Designing a Minibinder for a Bacillaceae WYL Domain Protein

The starting design was an 84-residue minibinder with three helices and a long loop, set against a WYL domain-containing protein from Bacillaceae. All structures and binding outcomes here came from computational prediction, and none was measured.

Target sequence: MKGLLKRALESGEIFEMIYLSNKNEISQRKIKVVDISSNTFRAYCFTRRQPRIFKISNVLSIGLVRRRKMNQGA

Starting binder sequence: SPNRDYKAKFKAAEAAGKLKAEDDEPEEELSEAQLRRQYRRLVRRIRRIARRSGTSPRETRRALRKIYRRFMRRIRAARAAAQQ

Folding the sequences together gives this model.
């Protein structure tokens, strides 16, 4: 997980993350990673249009925005 | 720098006391039965998201494995608490 977050930080690209909250709620977030700490990371959340601190252990998946889910068939 | 504008946003939010942690509250205490219901619901939601978004089977299995480990850890803790 930290390897993918470090790649996101260094590239400056927008990533899509599936995040599992401490209340066991999942959400899809478009984020730009700004800083990584030992157990948390800071990212701007485009979904909320706010800066946020996320727990690394709560990230289920993270990757570049996938065009395949958006009618990519042509 | 590709992150310059966003670092400024973080500094401004922190100075204004508006920087929020997504999970700054402690986890809820839930019974084993509640945890198992939440687990089943989350598995269904993740599989639905994967089908609609075209998420790879490998990524889907990784996400499901992480959820399984998290819930089993919590279920074991709930069982231990109930035995006291």
């Amino acid at each position: 997980m930290k390897g993918l977050l470090k790649r996101a930080l260094e590239s400056g690209e927008i990533f899509e993350m599936i995040y599992l909250s401490n209340k066991n709620e999942i959400s899809q977030r478009k984020i730009k990673v700004v800083d990584i700490s030992s157990n948390t990371f800071r990212a701007y959340c485009f979904t909320r249009r706010q800066p946020r601190i996320f727990k690394i252990s709560n990230v289920l998946s993270i990757g570049l925005v996938r065009r395949r889910k958006m009618n990519q068939g042509a | 720098s590709p992150n310059r504008d966003y670092k400024a946003k973080f500094k401004a939010a922190e100075a204004a006391g508006k920087l929020k942690a997504e999970d700054d509250e402690p986890e809820e205490e839930l019974s084993e039965a509640q945890l198992r219901r939440q687990y089943r619901r989350l598995v269904r939601r993740i599989r639905r998201i994967a089908r609609r978004s075209g998420t790879s089977p490998r990524e889907t299995r990784r996400a499901l494995r992480k959820i399984y480990r998290r819930f089993m850890r919590r279920i074991r803790a709930a069982r231990a608490a109930a035995q006291q």

The binder's first helix laid Tyr6 and Phe10 on a patch around target Val34, Tyr44 and Pro51. In the loop, binder Lys20 and Glu22 made backbone hydrogen bonds with target Ile53, while binder Asp23 bonded to target Tyr19, Asn22 and Asn58. The second and third helices covered target Leu20, Ile26 and Leu60.

Each round made replacements in the running best. Throughout, a replaced residue belongs to the binder, and the residues it touched belong to the target.

Round 1. K9F, K66F and R70M came together. Lys9 had touched Tyr44, Lys66 had met Leu60 and bonded to the Val59 backbone, and Arg70 had rested on Leu20 and bonded to Asn58. The variant underperformed in silico and was dropped. It could not be placed reliably on the target, so lost hydrogen bonds were only a possible explanation.

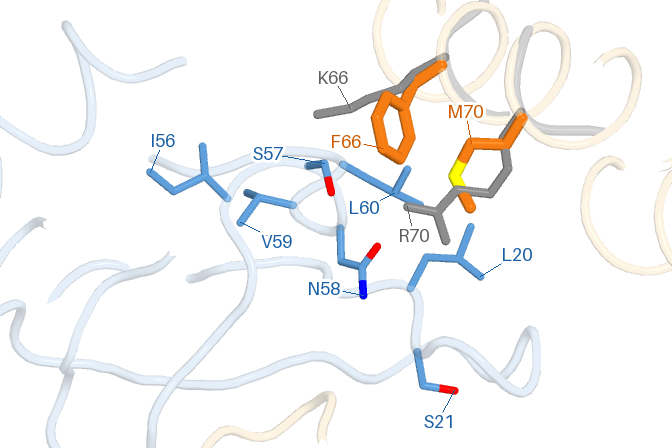
R70M and K66F are laid onto the earlier pose near target Leu20, Asn58, Val59 and Leu60, with old side chains gray, new ones orange and target residues blue. Dashes in these pictures mark polar contacts in a single prediction; the text counts only contacts that most of the models share.

Round 2. F10D replaced a ring that lay against Val34, Arg42, Ala43, Tyr44 and Pro51. Predicted affinity hardly moved, and the start remained the running best. Aspartate kept only Pro51, though contacts gained elsewhere, including binder Ile46 and Ala63 on target Leu60, may have compensated.

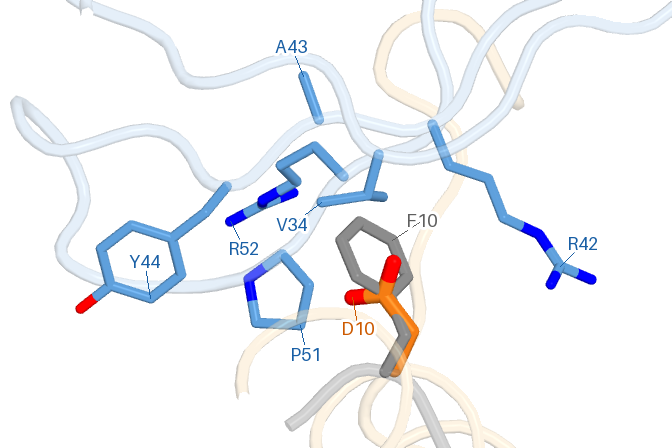
F10D is shown with target Val34, Arg42, Tyr44 and Pro51.

Round 3. D23I, L42V and I49N changed the loop and second helix. Asp23 had bonded to Tyr19, Asn22 and Asn58, Leu42 had covered Leu20, Asn24 and Ile26, and Ile49 had grazed Ile18, Ile26 and Gln28. This combination was predicted to bind worse. No dependable placement emerged. Isoleucine cannot make aspartate's side-chain hydrogen bonds, which made D23I a suspect, although it was never tested alone.

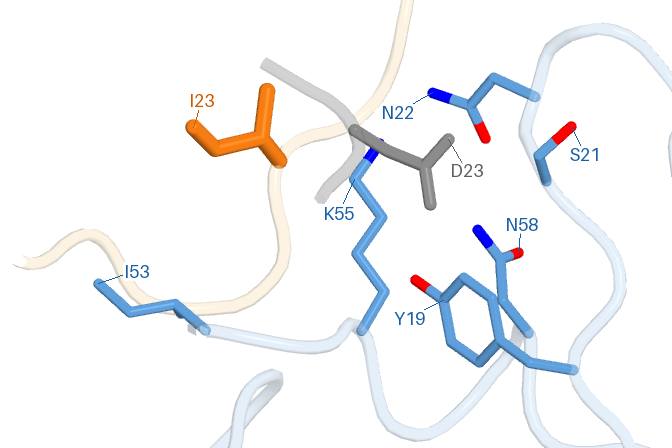
D23I is laid onto the earlier pose beside target Tyr19, Asn22 and Asn58.

Round 4. Next came Y6E, E22D and R74K. Tyr6 had touched Lys32, Tyr44 and Phe46; Glu22 had met Tyr19 and Phe54 and formed salt bridges with Arg29 and Arg52; Arg74 had skimmed Asn22 and Asn24. Computed binding stayed level, and nothing was kept. Asp22 preserved both bridges, Glu6 traded Phe46 for Val34, and Lys74 remained peripheral, so the interface probably changed too little to matter.

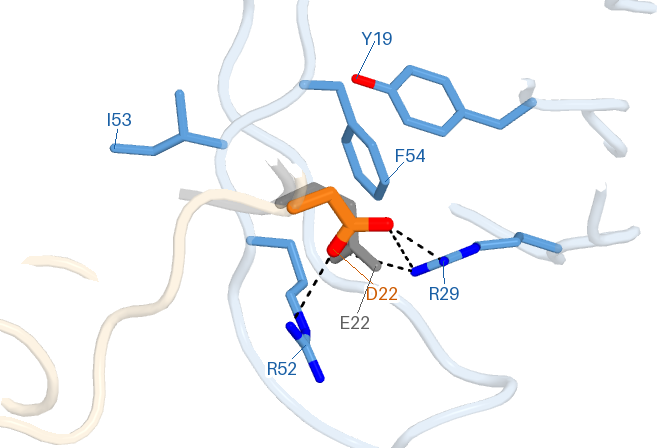
E22D appears among target Tyr19, Arg29, Arg52 and Phe54.

Round 5. E22L removed the charge that paired with Arg29 and Arg52. The variant was expected to bind about as well as the start. Leucine lost the salt bridges but retained Tyr19, Phe54 and the backbone bond to Ile53, suggesting that charge was dispensable here.

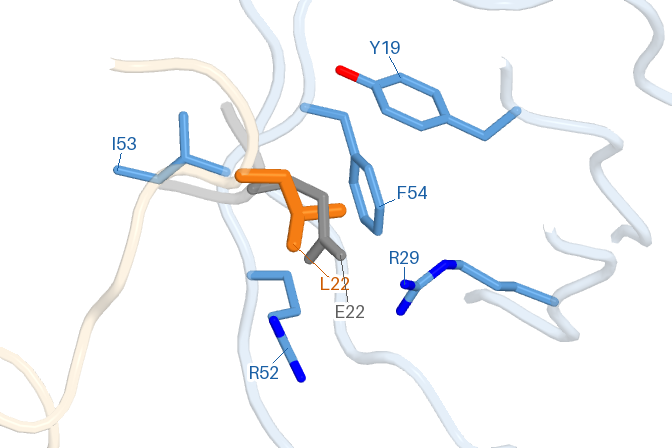
E22L is shown with target Tyr19, Arg29, Arg52, Ile53 and Phe54.

Round 6. K20R altered the loop lysine that leaned on Arg52 and bonded to Ile53. Predicted affinity was essentially unchanged. Arginine put its positive charge near that of target Arg52, but the backbone bond survived and was plausibly what counted.

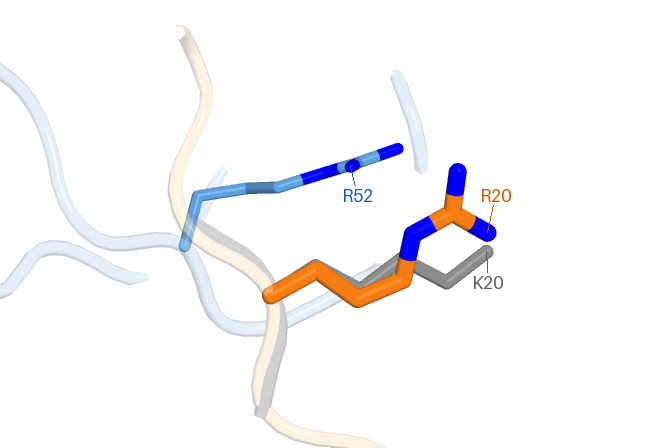
K20R is drawn beside target Arg52.

Round 7. T55L replaced a threonine between the second and third helices that had no lasting contact with the target. Computed binding went up sharply, and the variant became the running best. Leu55 reached Ile18, probably shielding that hydrophobic strand residue from water. The helices may also have settled differently: binder Ile46 gained target Leu60 and binder Arg70 bonded to target Asn24, while binder Arg45 eased off target Ile26.

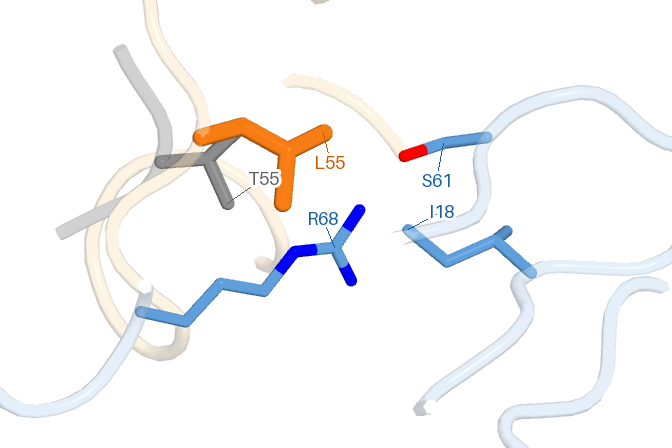
T55L is shown with target Ile18, Ser61 and Arg68.

Round 8. E22Q put a neutral amide in place of the glutamate bridging Arg29 and Arg52. It performed much like the running best in silico and was not retained. Glutamine hydrogen-bonded to Arg29 and kept Tyr19, Phe54 and the Ile53 backbone bond, again implying that the salt bridges were optional.

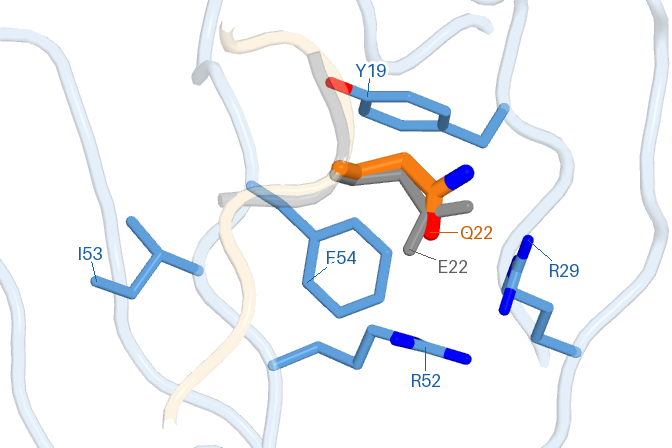
E22Q appears with target Tyr19, Arg29, Ile53 and Phe54.

Round 9. K9I and L42V changed the lysine on Tyr44 and the leucine over Leu20, Asn24 and Ile26. Predicted affinity increased, and both were carried forward. Ile9 touched Pro51 as well as Tyr44, while the smaller Val42 still reached Leu20 and Ile26. Better hydrophobic coverage by Ile9 was a reasonable explanation, but neither replacement was isolated.

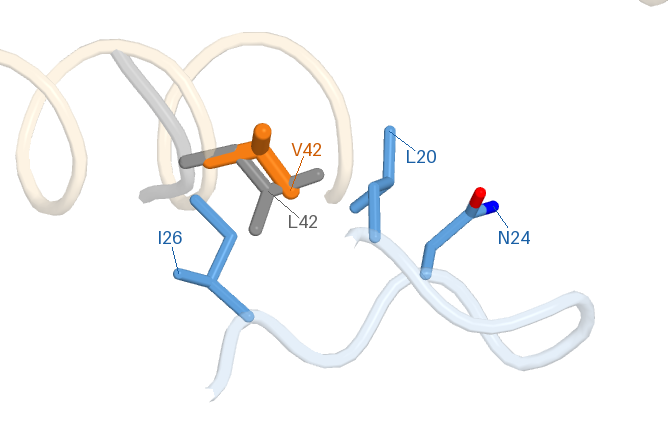
L42V is shown against target Leu20, Asn24 and Ile26.

Round 10. Y6I, S53M and R70M involved every helix. Tyr6 had lain on Lys32, Tyr44 and Phe46, Ser53 had bonded to Gln28, and Arg70 had bonded to Asn24, Asn58 and the backbone of Leu20 and Ser21. The result was expected to be a weaker binder. Ile6 touched Val34 and Tyr44, and Met53 met Glu16, Ile18 and Gln28 as binder Leu55 left target Ile18. Met70 merely rested on Leu20, and its missing hydrogen bonds were a likely cost, consistent with round 1.

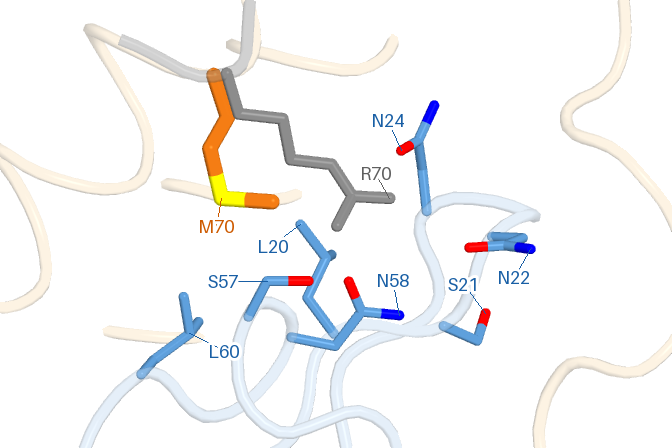
R70M is drawn with target Leu20, Ser21, Asn24 and Asn58.

Round 11. R4L, Y6P and E28P followed. Arg4 had brushed Tyr44, Tyr6 had covered Lys32, Tyr44 and Phe46, and Glu28 had lacked a regular partner. Computed binding went down. Leu4 made no stable contact, Pro28 met Lys23, and Pro6 kept only Lys32. Proline may have cost aromatic contacts or disturbed the first helix, though the other replacements could have contributed.

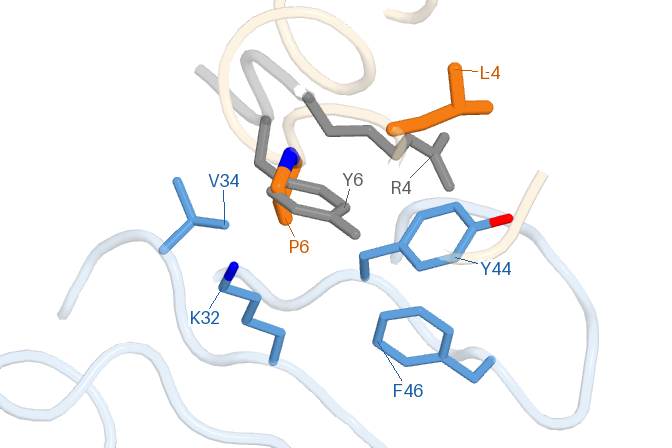
Y6P and R4L are shown near target Lys32, Tyr44 and Phe46.

Round 12. R45I, S53M and R70K replaced, respectively, an arginine just reaching Ile26, the serine bonded to Gln28, and the arginine bonded to Leu20, Ser21, Asn24 and Asn58. Predicted affinity held steady, so the running best stood. Ile45 settled on Ile26, and Met53 met Glu16, Ile18, Gln28 and Arg68, while binder Leu55 again lost target Ile18. Lys70 touched Leu20 and kept the Asn58 bond, perhaps explaining why this set was tolerated when those containing Met70 were not.

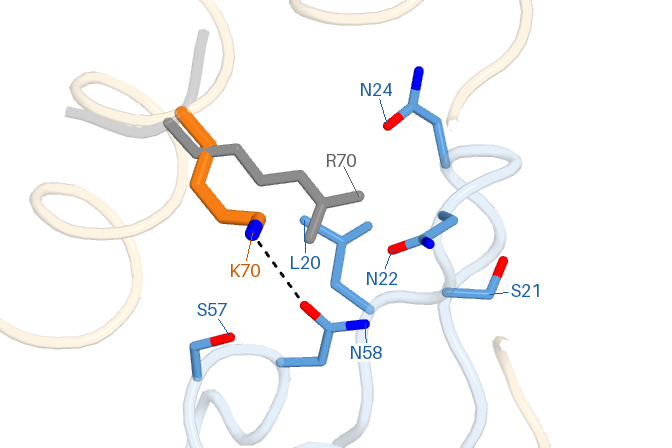
R70K appears beside target Leu20, Ser21, Asn24 and Asn58.

Round 13. I46T, S53M and I67V changed residues that had touched Ile18, Gln28 and Leu60, respectively. The variant outperformed the running best in silico and took its place. Met53 spread across Glu16, Met17, Ile18 and Gln28, Thr46 only grazed Ile26 and Leu60, and Val67 kept Leu60. Binder Arg52 bonded to target Gln28 and binder Ala63 reached target Leu60, while binder Leu55 gave up target Ile18. Since earlier sets containing S53M had brought no gain, methionine's benefit, if any, probably depended on the accompanying replacements.

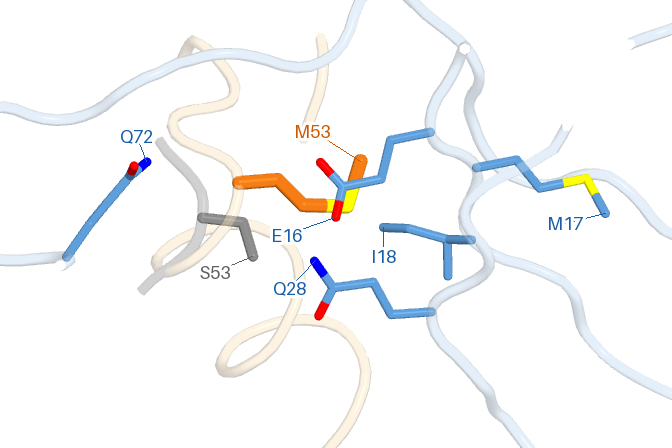
S53M is shown with target Glu16, Met17, Ile18 and Gln28.

Round 14. A50I and V67L enlarged an alanine at the edge of Ile18 and the valine on Leu60. Computed binding was little changed, and neither was kept. Ile50 still scarcely reached Ile18. Leu67 added Leu20, but binder Val42 lost target Leu20 and Asn24, so the extra bulk seemed only to redistribute contact.

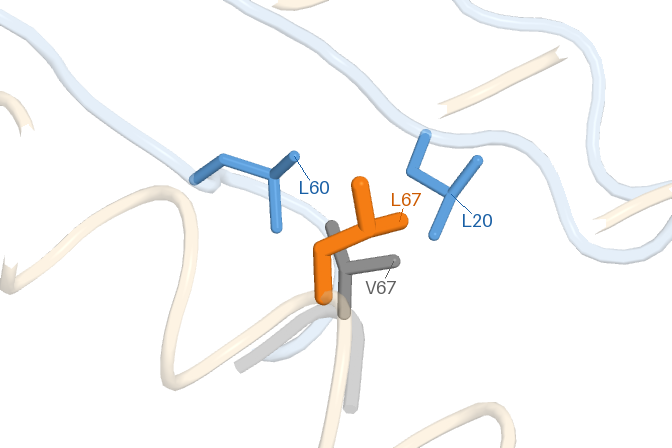
V67L is drawn with target Leu20 and Leu60.

Round 15. E14A, A33G and I49L were combined. Glu14 had formed a salt bridge with Arg42, Ala33 had no consistent partner, and Ile49 had lain across Ile18, Ile26, Ser27 and Gln28. The variant was predicted to bind about equally well. Leu49 kept those neighbors, while Ala14 and Gly33 held no contact, suggesting that the bridge contributed little.

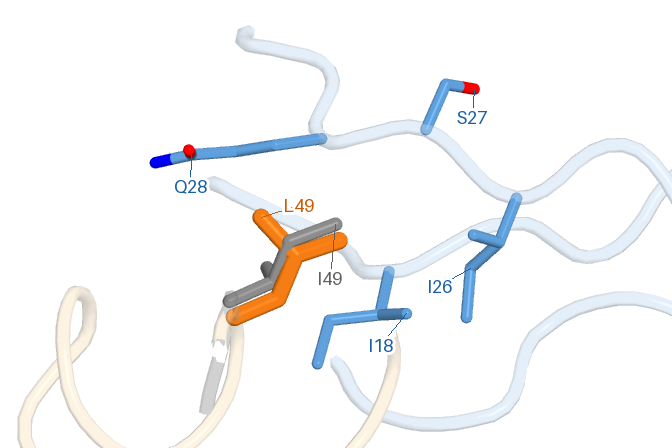
I49L appears against target Ile18, Ile26, Ser27 and Gln28.

Round 16. Among R4L, K20R and Q34R, only Lys20 had been steadily engaged, with Arg52 and the Ile53 backbone. Predicted affinity remained about where it was. Arg20 preserved both interactions, and Leu4 and Arg34 found no lasting partners, which probably explained the tie.

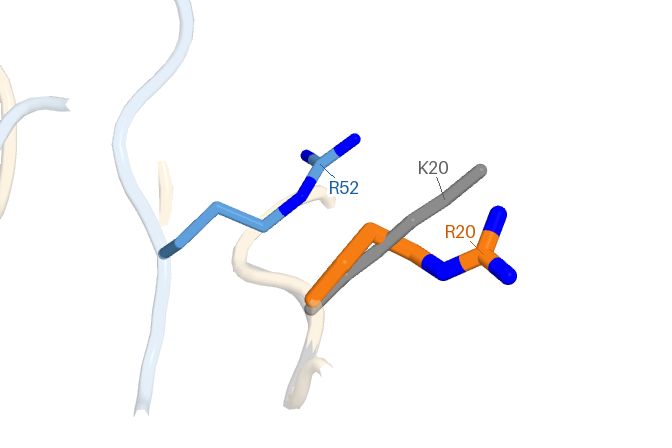
K20R is shown next to target Arg52.

Round 17. I49W put a large aromatic side chain where isoleucine had touched Ile18, Ile26, Ser27 and Gln28. It roughly matched the running best in silico and was not adopted. Tryptophan kept all but Ser27, and binder Arg52 lost its bond to target Gln28, so the added size apparently bought nothing.

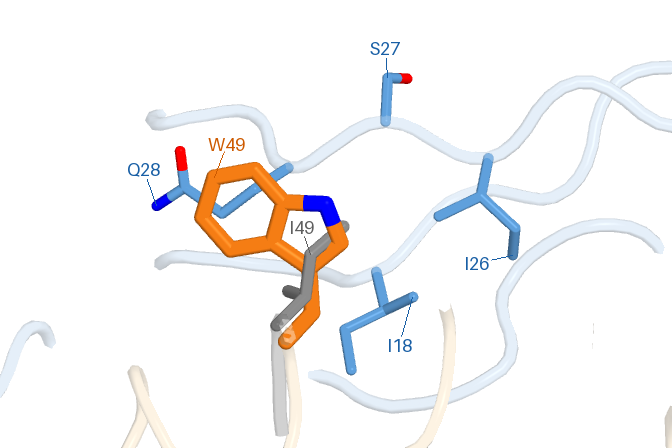
I49W is drawn with target Ile18, Ile26, Ser27 and Gln28.

The best design overall came from round 13. It carried K9I, L42V, I46T, S53M, T55L and I67V, and was predicted to bind far better than the start, with a confidently modelled interface.

Final binder sequence: SPNRDYKAIFKAAEAAGKLKAEDDEPEEELSEAQLRRQYRRVVRRTRRIARRMGLSPRETRRALRKVYRRFMRRIRAARAAAQQ

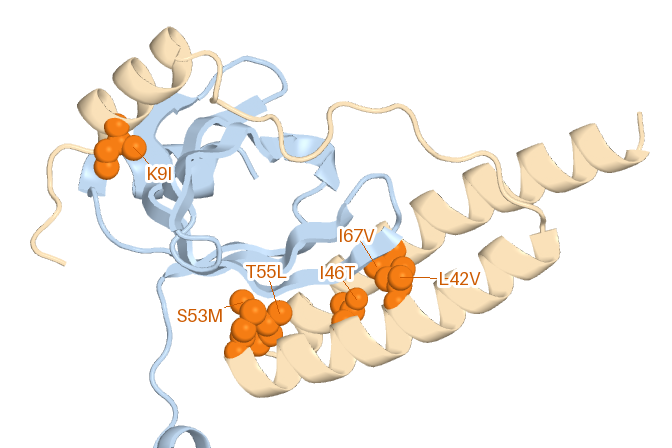
The whole final complex is shown with the target pale blue, the binder pale orange and side chains that differ from the start as orange spheres.

What did this target want from a binder? The predictions favored hydrophobic coverage around target Ile18, supplied first by binder Leu55, in the largest gain, and finally by binder Ile49 and Met53. They also favored designs with modest aliphatic side chains at binder positions 9, 42 and 67, facing target Tyr44 and Pro51, Leu20, and Leu60, respectively. Extra bulk at binder positions 49, 50 and 67 brought no predicted benefit.

For polar contacts, the favored designs kept the loop's backbone pairing with target Ile53, a hydrogen-bonding aspartate at binder position 23, and arginine or lysine at position 70 to reach target Asn58. Binder Phe10 and the salt bridges of binder Glu14 and Glu22 appeared negotiable. The predictions argued against hydrophobic replacements at binder positions 23, 66 and 70 and against proline at position 6, although each of those warnings came from a round with several replacements.